# Nanobody mutations at a loop-rich site on a ChrR-like cupin

A methionine, set in a loop between a tryptophan and a proline-glycine-proline stretch, marks the site studied here on a ChrR-like cupin domain-containing protein from Verrucomicrobiota. The binder is a nanobody. All structures and effects on binding come from computation rather than measurement.

Target sequence: MFPYVALSKDKKWMPGPYSGVELMVLHKNEQTGGVTVLRKFAAGTTVPAHVHPQANETAFILSGEWEESGVVYSQGTCFFAPKGEQHGPHIALTEVISLTAFDGPLTVV

Starting nanobody: QLQLVESGGGLVQAGGSMRLSCAASRNIKYMGMGWHRQAPGKQRELVAKIIGTLTIYADSVKGRFTISRDNTKNTVYLQMNSLKVEDTAVYYCAAREAGKKGDYWGQGTQVTVSS

In silico complex, binder last:
């Protein structure tokens, strides 16, 4: 038996940390501060280059078209951003839904 | 539409603790809530944000400050521990509502940390 089960259909999209993004928190690891979220990007949303000093980021595209450094990626693509390494800018060419896991707390510099 | 009123600021010695409160005029359960601060001569900066159970902190306050919320009281808190003189600023509560452009802001509360 899994000790934790979250059904995304039972959750509500919340406004994300910046314009054009909404999120659902699926799980928070209270020991590490890590989180697993669904993110929904409105079509046309641009995410500036950024860094996560305290967390590695794994992201998986569930739907839509995501542009990174001039290359378009779609459903089934997995990205990894090591902590402390800048990544972006990113552009959602369509509505994009992704599953993202951070293995530590989110901070901004 | 939405009023945010900060309280709890004041004078505190370095190393001390202080808790700020932000009372909202309506339900904040599905809003992104946060604290920003502005020191004299500086630009306003993010301190902490809470979205559901997700918390995000400025790297400079991580481990010292804790954001929390009580949705039954429509109130957001900032617990500030191990305060430093550089934490001196006006602290502003902010809210983001889905489908709205821009944020709602409170009037601010002064926090002064003396050495």

Numbering runs sequentially along each chain and follows no antibody scheme. Initially, binder Y30, K49, I51 and R96 meet the target loop spanning K12 to P17, which holds that methionine, M14. Binder T53 to T55 face the target's strands, while binder Y57 and D59 pair with the backbone of its C-terminal tail.

Each mutant is made from and compared with the reference, the best design so far. Mutations are carried forward only when predicted affinity is higher.

## L54->I and Y57->S

Combining L54->I and Y57->S in CDR2 gives far lower predicted affinity. In the reference, L54 rests against target L23 and V35, and Y57 forms backbone hydrogen bonds with target L106 and V108. The mutant cannot be placed reliably on the target, so its contacts offer no explanation, and neither mutation can be singled out.

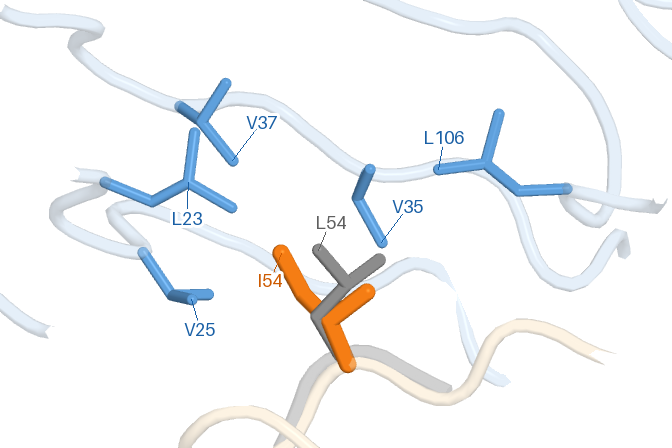
L54->I, with the old side chain gray, the new one orange, and target L23, V25, V35, V37 and L106 blue. Only one of the repeated predictions is pictured each time, with dashes for its possible hydrogen bonds; the text counts only contacts that most of the models share.

## R96->W and A98->I

Predicted affinity is higher with R96->W and A98->I in CDR3, and this mutant becomes the reference. W96 keeps the arginine's contact with target P15 and adds a hydrogen bond to the G16 backbone. Where A98 only grazes the target, I98 lies against its W13, M14, P15 and E22. Fuller coverage of this largely nonpolar loop plausibly outweighs the lost packing between binder D59 and target T107, though each mutation's share is unknown.

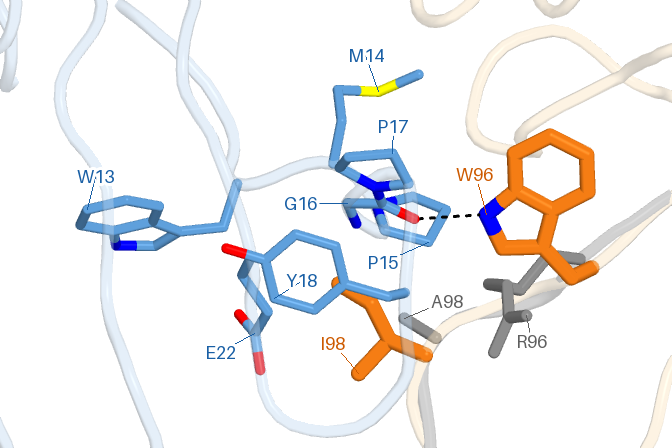
R96->W and A98->I beside target W13 to Y18 and E22.

## T55->N and Y57->F

The CDR2 mutations T55->N and Y57->F leave predicted affinity about the same. N55, like T55 in the current reference, only brushes target K28 and L106. F57 preserves the hydrogen bonds to target L106 and V108, which use the backbone and need no tyrosine hydroxyl.

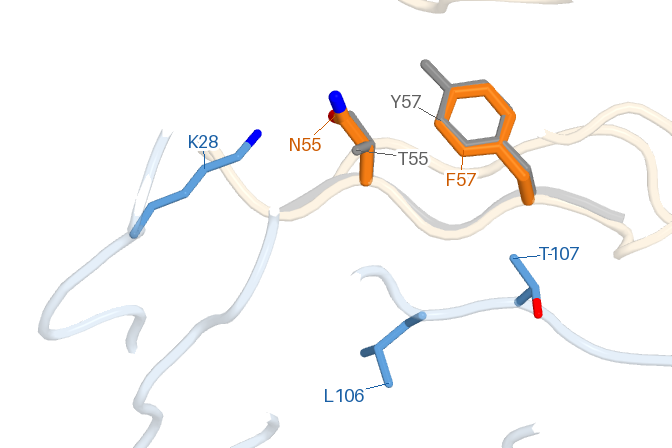
T55->N and Y57->F with target K28, L106 and T107.

## I51->M

With I51->M in CDR2, predicted affinity is lower. Isoleucine touches target M14, G16, P17 and L23, whereas methionine loses M14. Binder D59 regains its packing against target T107, but this does not compensate. Since both side chains are hydrophobic, the branched shape of isoleucine probably matters.

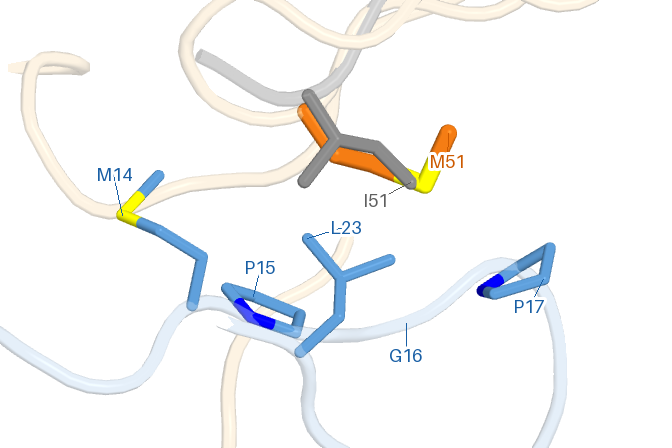
I51->M among target M14 to P17 and L23.

## I98->Y

The CDR3 mutation I98->Y makes predicted affinity much lower. I98 fits against target W13, M14, P15 and E22, but the tyrosine mutant yields no dependable model of the complex. The ring may be too bulky for this spot, although no contacts are available to confirm that.

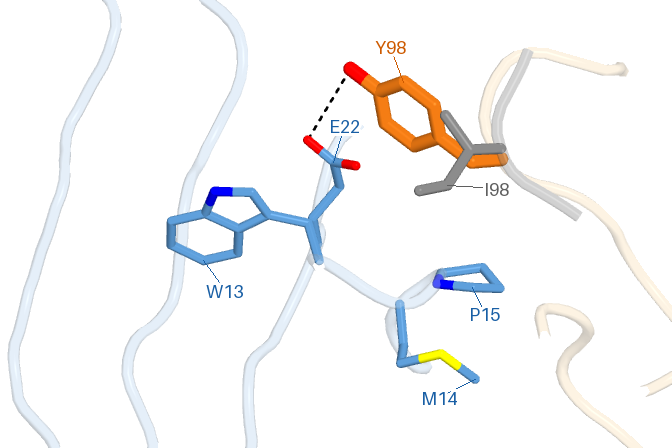
I98->Y near target W13, M14, P15 and E22.

## M31->Y and I98->P

Predicted affinity is far lower when M31->Y in CDR1 accompanies I98->P in CDR3. M31 has only marginal contact with target M14 and P15, which I98 covers closely, and the mutant's placement is uncertain. Proline could distort CDR3, or tyrosine could crowd the target loop.

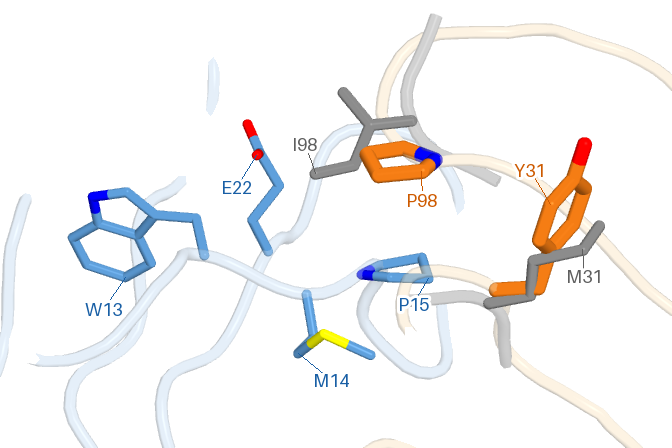
M31->Y and I98->P with target W13, M14, P15 and E22.

## K29->W and G52->V

K29->W in CDR1 and G52->V in CDR2 together give much lower predicted affinity. Both original residues sit at the fringe of target M14. No trustworthy bound arrangement emerges with the larger side chains, so the cause remains unresolved.

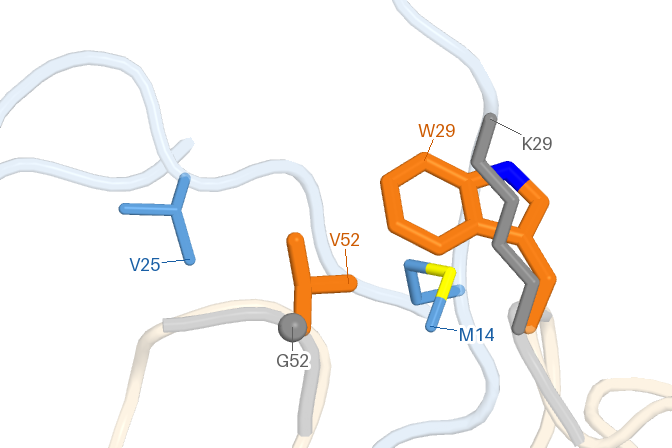
K29->W and G52->V laid onto the earlier design's pose, near target M14 and V25.

## T55->E and A58->K

The CDR2 pair T55->E and A58->K gives higher predicted affinity, and both enter the reference. E55 turns a glancing contact with target K28 into a salt bridge, while K58, like the alanine, hardly reaches target V108. Binder L54 also gains packing against target L106, as does binder D59 against target T107. Charge pairing is a plausible contributor, but this mutant does not isolate it.

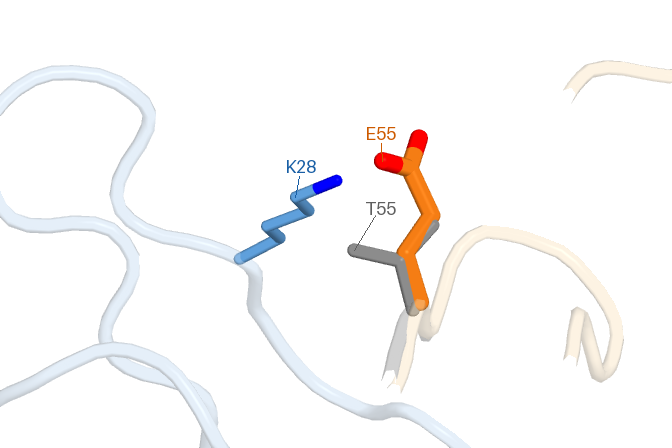
T55->E beside target K28.

## I51->L and W96->V

For I51->L in CDR2 with W96->V in CDR3, predicted affinity is far lower. Leucine, like methionine, misses target M14. Valine still touches target P15, but its side chain cannot donate a hydrogen bond, and the link to the G16 backbone disappears. Binder I56 also loses target P17, suggesting a looser fit along the loop.

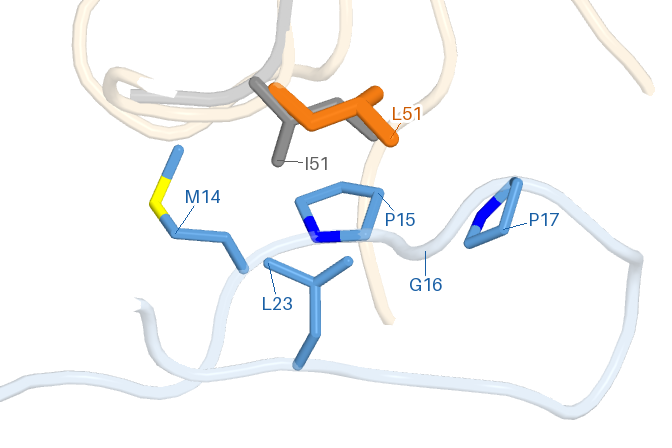
I51->L among target M14 to P17 and L23.

## E55->Q and I98->D

Much lower predicted affinity follows E55->Q in CDR2 and I98->D in CDR3. Neutral Q55 retains a hydrogen bond to target K28 in place of the salt bridge. D98 gives up the isoleucine's packing and brings a negative charge close to target E22. Both changes look electrostatically unfavorable, and either may contribute.

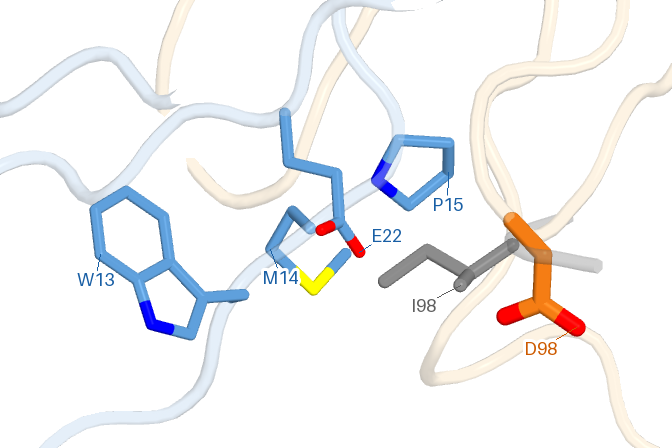
I98->D near target W13, M14, P15 and E22.

## K49->H

Predicted affinity is essentially unchanged by K49->H in CDR2, so lysine stays. Histidine still lies against target P17 but lacks the hydrogen bond to its backbone. That bond therefore seems to add little.

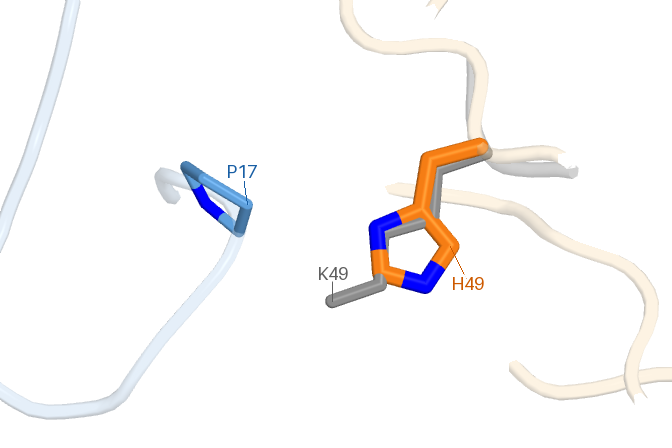
K49->H beside target P17.

## G52->D

On its own, G52->D in CDR2 yields higher predicted affinity and joins the reference. Glycine scarcely meets target M14, whereas aspartate rests against both M14 and V25. No salt bridge appears, so the benefit may come from filling space between the target's loop and strand.

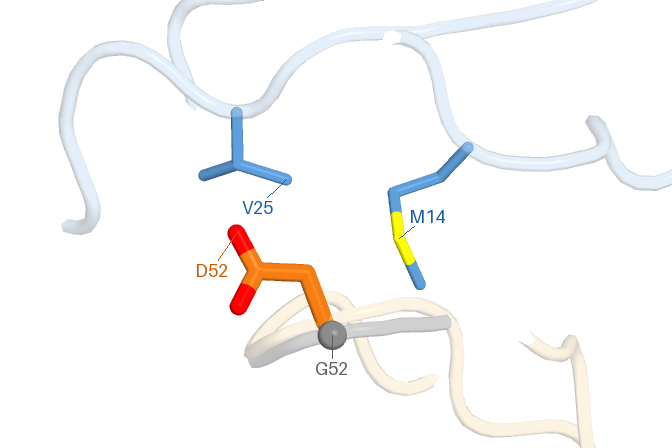
G52->D with target M14 and V25.

## T53->A

The CDR2 mutant T53->A has about the same predicted affinity as the reference. Alanine maintains the backbone hydrogen bond to target K28 and adds packing against that residue. The threonine hydroxyl appears dispensable.

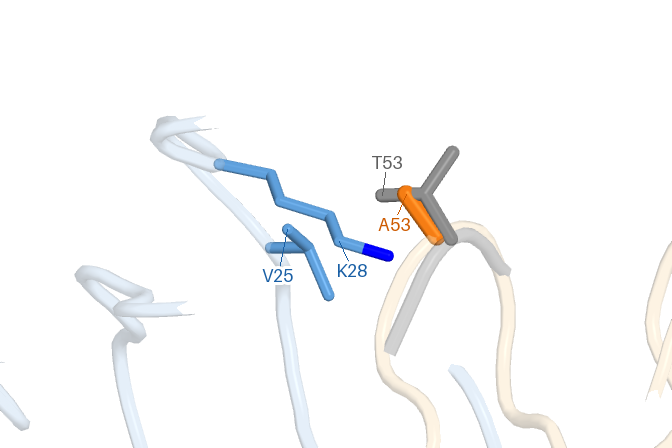
T53->A near target V25 and K28.

## T53->V and W96->Q

Predicted affinity is lower with T53->V in CDR2 and W96->Q in CDR3. V53 meets target K28 much as alanine does. Q96 stays against target P15 but loses the hydrogen bond to G16, and binder Y30 no longer packs against target M14. These contacts point toward position 96, without excluding an effect of the valine.

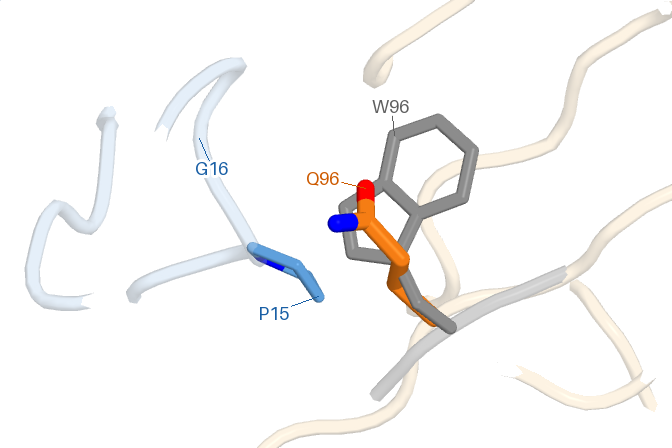
W96->Q beside target P15 and G16.

## K49->Y and I51->L

Pairing K49->Y with I51->L in CDR2 makes predicted affinity far lower. Y49 trades the hydrogen bond to the target backbone at P17 for bonds at P15 and G16, and lies against G16 and P17. L51 touches target M14, P15 and L23 but loses G16 and P17. Binder Y30 and D52 also lose target M14, and binder W96 its bond to target G16. The new hydrogen bonds apparently cannot repay this wider disruption.

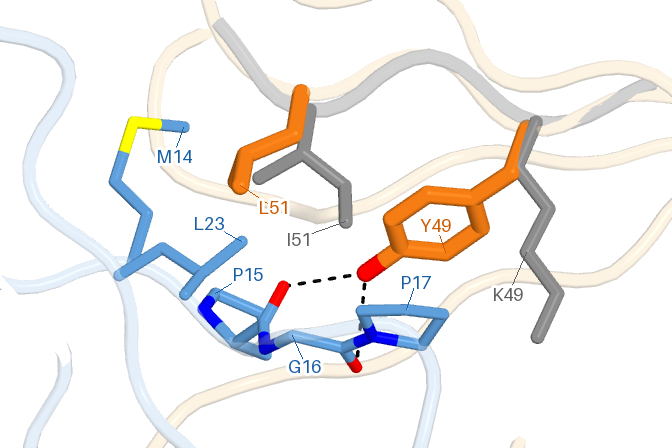
K49->Y and I51->L with target M14 to P17 and L23.

## I56->V and I98->E

The mutant carrying I56->V in CDR2 and I98->E in CDR3 has much lower predicted affinity. The shorter V56 keeps target L106 but no longer reaches P17. E98 loses target W13 and M14 while remaining against P15 and the acidic E22. Reduced hydrophobic contact at both positions is a likely explanation.

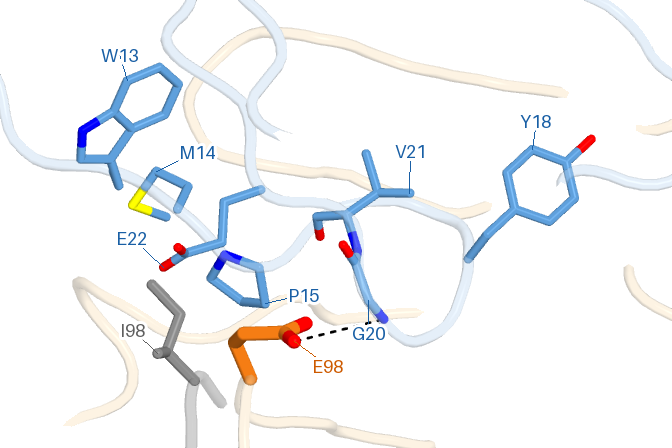
I98->E near target W13 to P15, Y18 and E22.

## I51->M and T53->Y

With I51->M and T53->Y in CDR2, predicted affinity is far lower. M51 again misses target M14. Y53 leans on target V25 and K28 but forfeits the backbone hydrogen bond, and binder D52 loses target V25. The ring may displace its neighbors, compounding the cost of methionine.

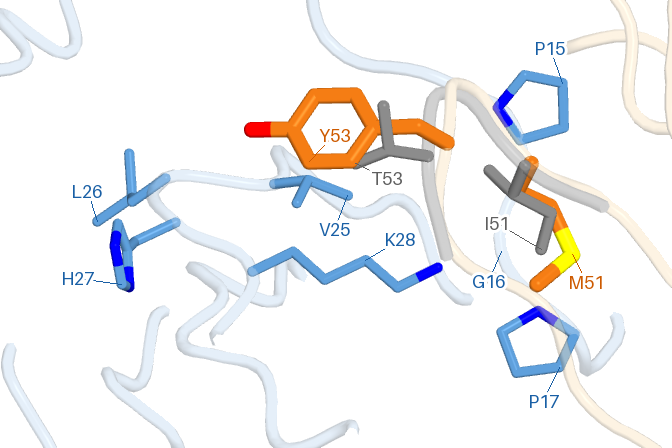
I51->M and T53->Y with target P15 to P17 and V25 to K28.

## Y30->F and I51->N

Y30->F in CDR1 combined with I51->N in CDR2 leaves predicted affinity much lower. F30 preserves the contacts with target K12 and M14. N51 touches target M14 and hydrogen bonds to the P15 backbone, but abandons G16, P17 and L23. Binder D59 and I98 also lose target V109 and W13, respectively. A polar residue in the nonpolar surroundings of position 51 is the likelier cause.

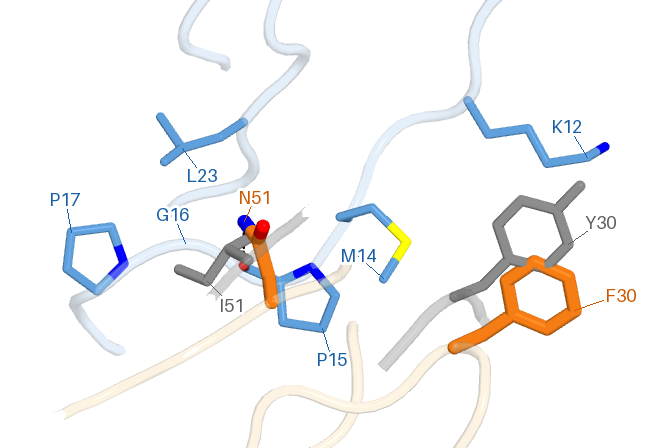
Y30->F and I51->N with target K12, M14 to P17 and L23.

## E55->D and Y57->M

Predicted affinity holds about level with E55->D and Y57->M in CDR2, and the reference stands. The shorter acid still forms a salt bridge with target K28, and M57 keeps the backbone pairing with target L106 and V108. Neither glutamate's length nor tyrosine's ring seems essential.

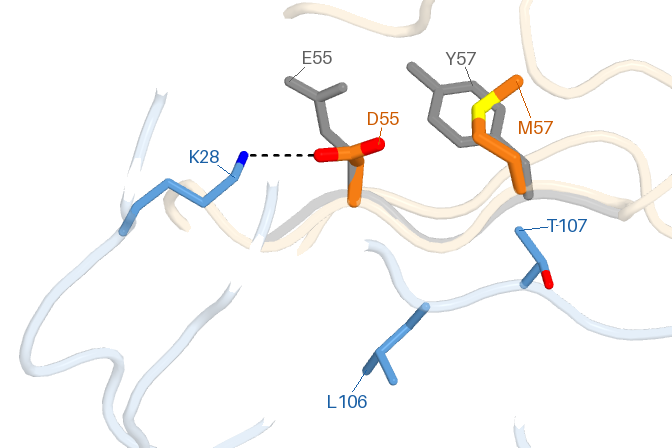
E55->D and Y57->M near target K28, L106 and T107.

## G52->D, T55->E, A58->K, R96->W and A98->I together

The best design overall carries these five mutations. Its predicted affinity is far higher than that of the starting nanobody, and its interface is modelled with confidence.

Final nanobody: QLQLVESGGGLVQAGGSMRLSCAASRNIKYMGMGWHRQAPGKQRELVAKIIDTLEIYKDSVKGRFTISRDNTKNTVYLQMNSLKVEDTAVYYCAAWEIGKKGDYWGQGTQVTVSS

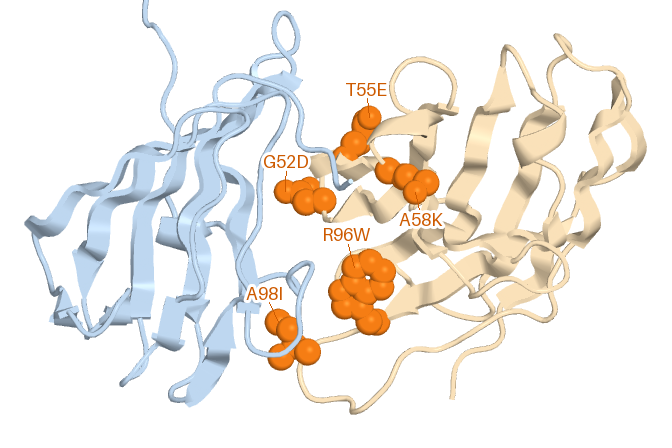
The final complex, with the target pale blue, the binder pale orange and side chains that differ from the start as orange spheres.

The predictions favor close, mostly nonpolar coverage of the target loop around M14. Binder I51 spans that loop and target L23, and every mutant replacing it has lower predicted affinity. In CDR3, the preferred residues are tryptophan at 96, which combines packing with a hydrogen bond, and isoleucine at 98. An aromatic ring at binder position 30 covers target K12 and M14, while aspartate at 52 extends contact to target V25.

Beyond the loop, the models favor an acid at binder position 55 facing target K28, and a small residue at 53 that preserves the backbone hydrogen bond. Binder L54 and I56 supply aliphatic contact with target L106. Binder Y57, D59 and K62 hold the tail, with position 57 working through its backbone and accepting phenylalanine or methionine.

The predictions argue most directly against methionine at binder position 51 and tyrosine at 98. On the weaker evidence of paired mutations, they also discourage leucine or asparagine at 51, an acid or proline at 98, smaller residues at 96, and tyrosine at 49 or 53, where new contacts appear to come at the expense of existing ones.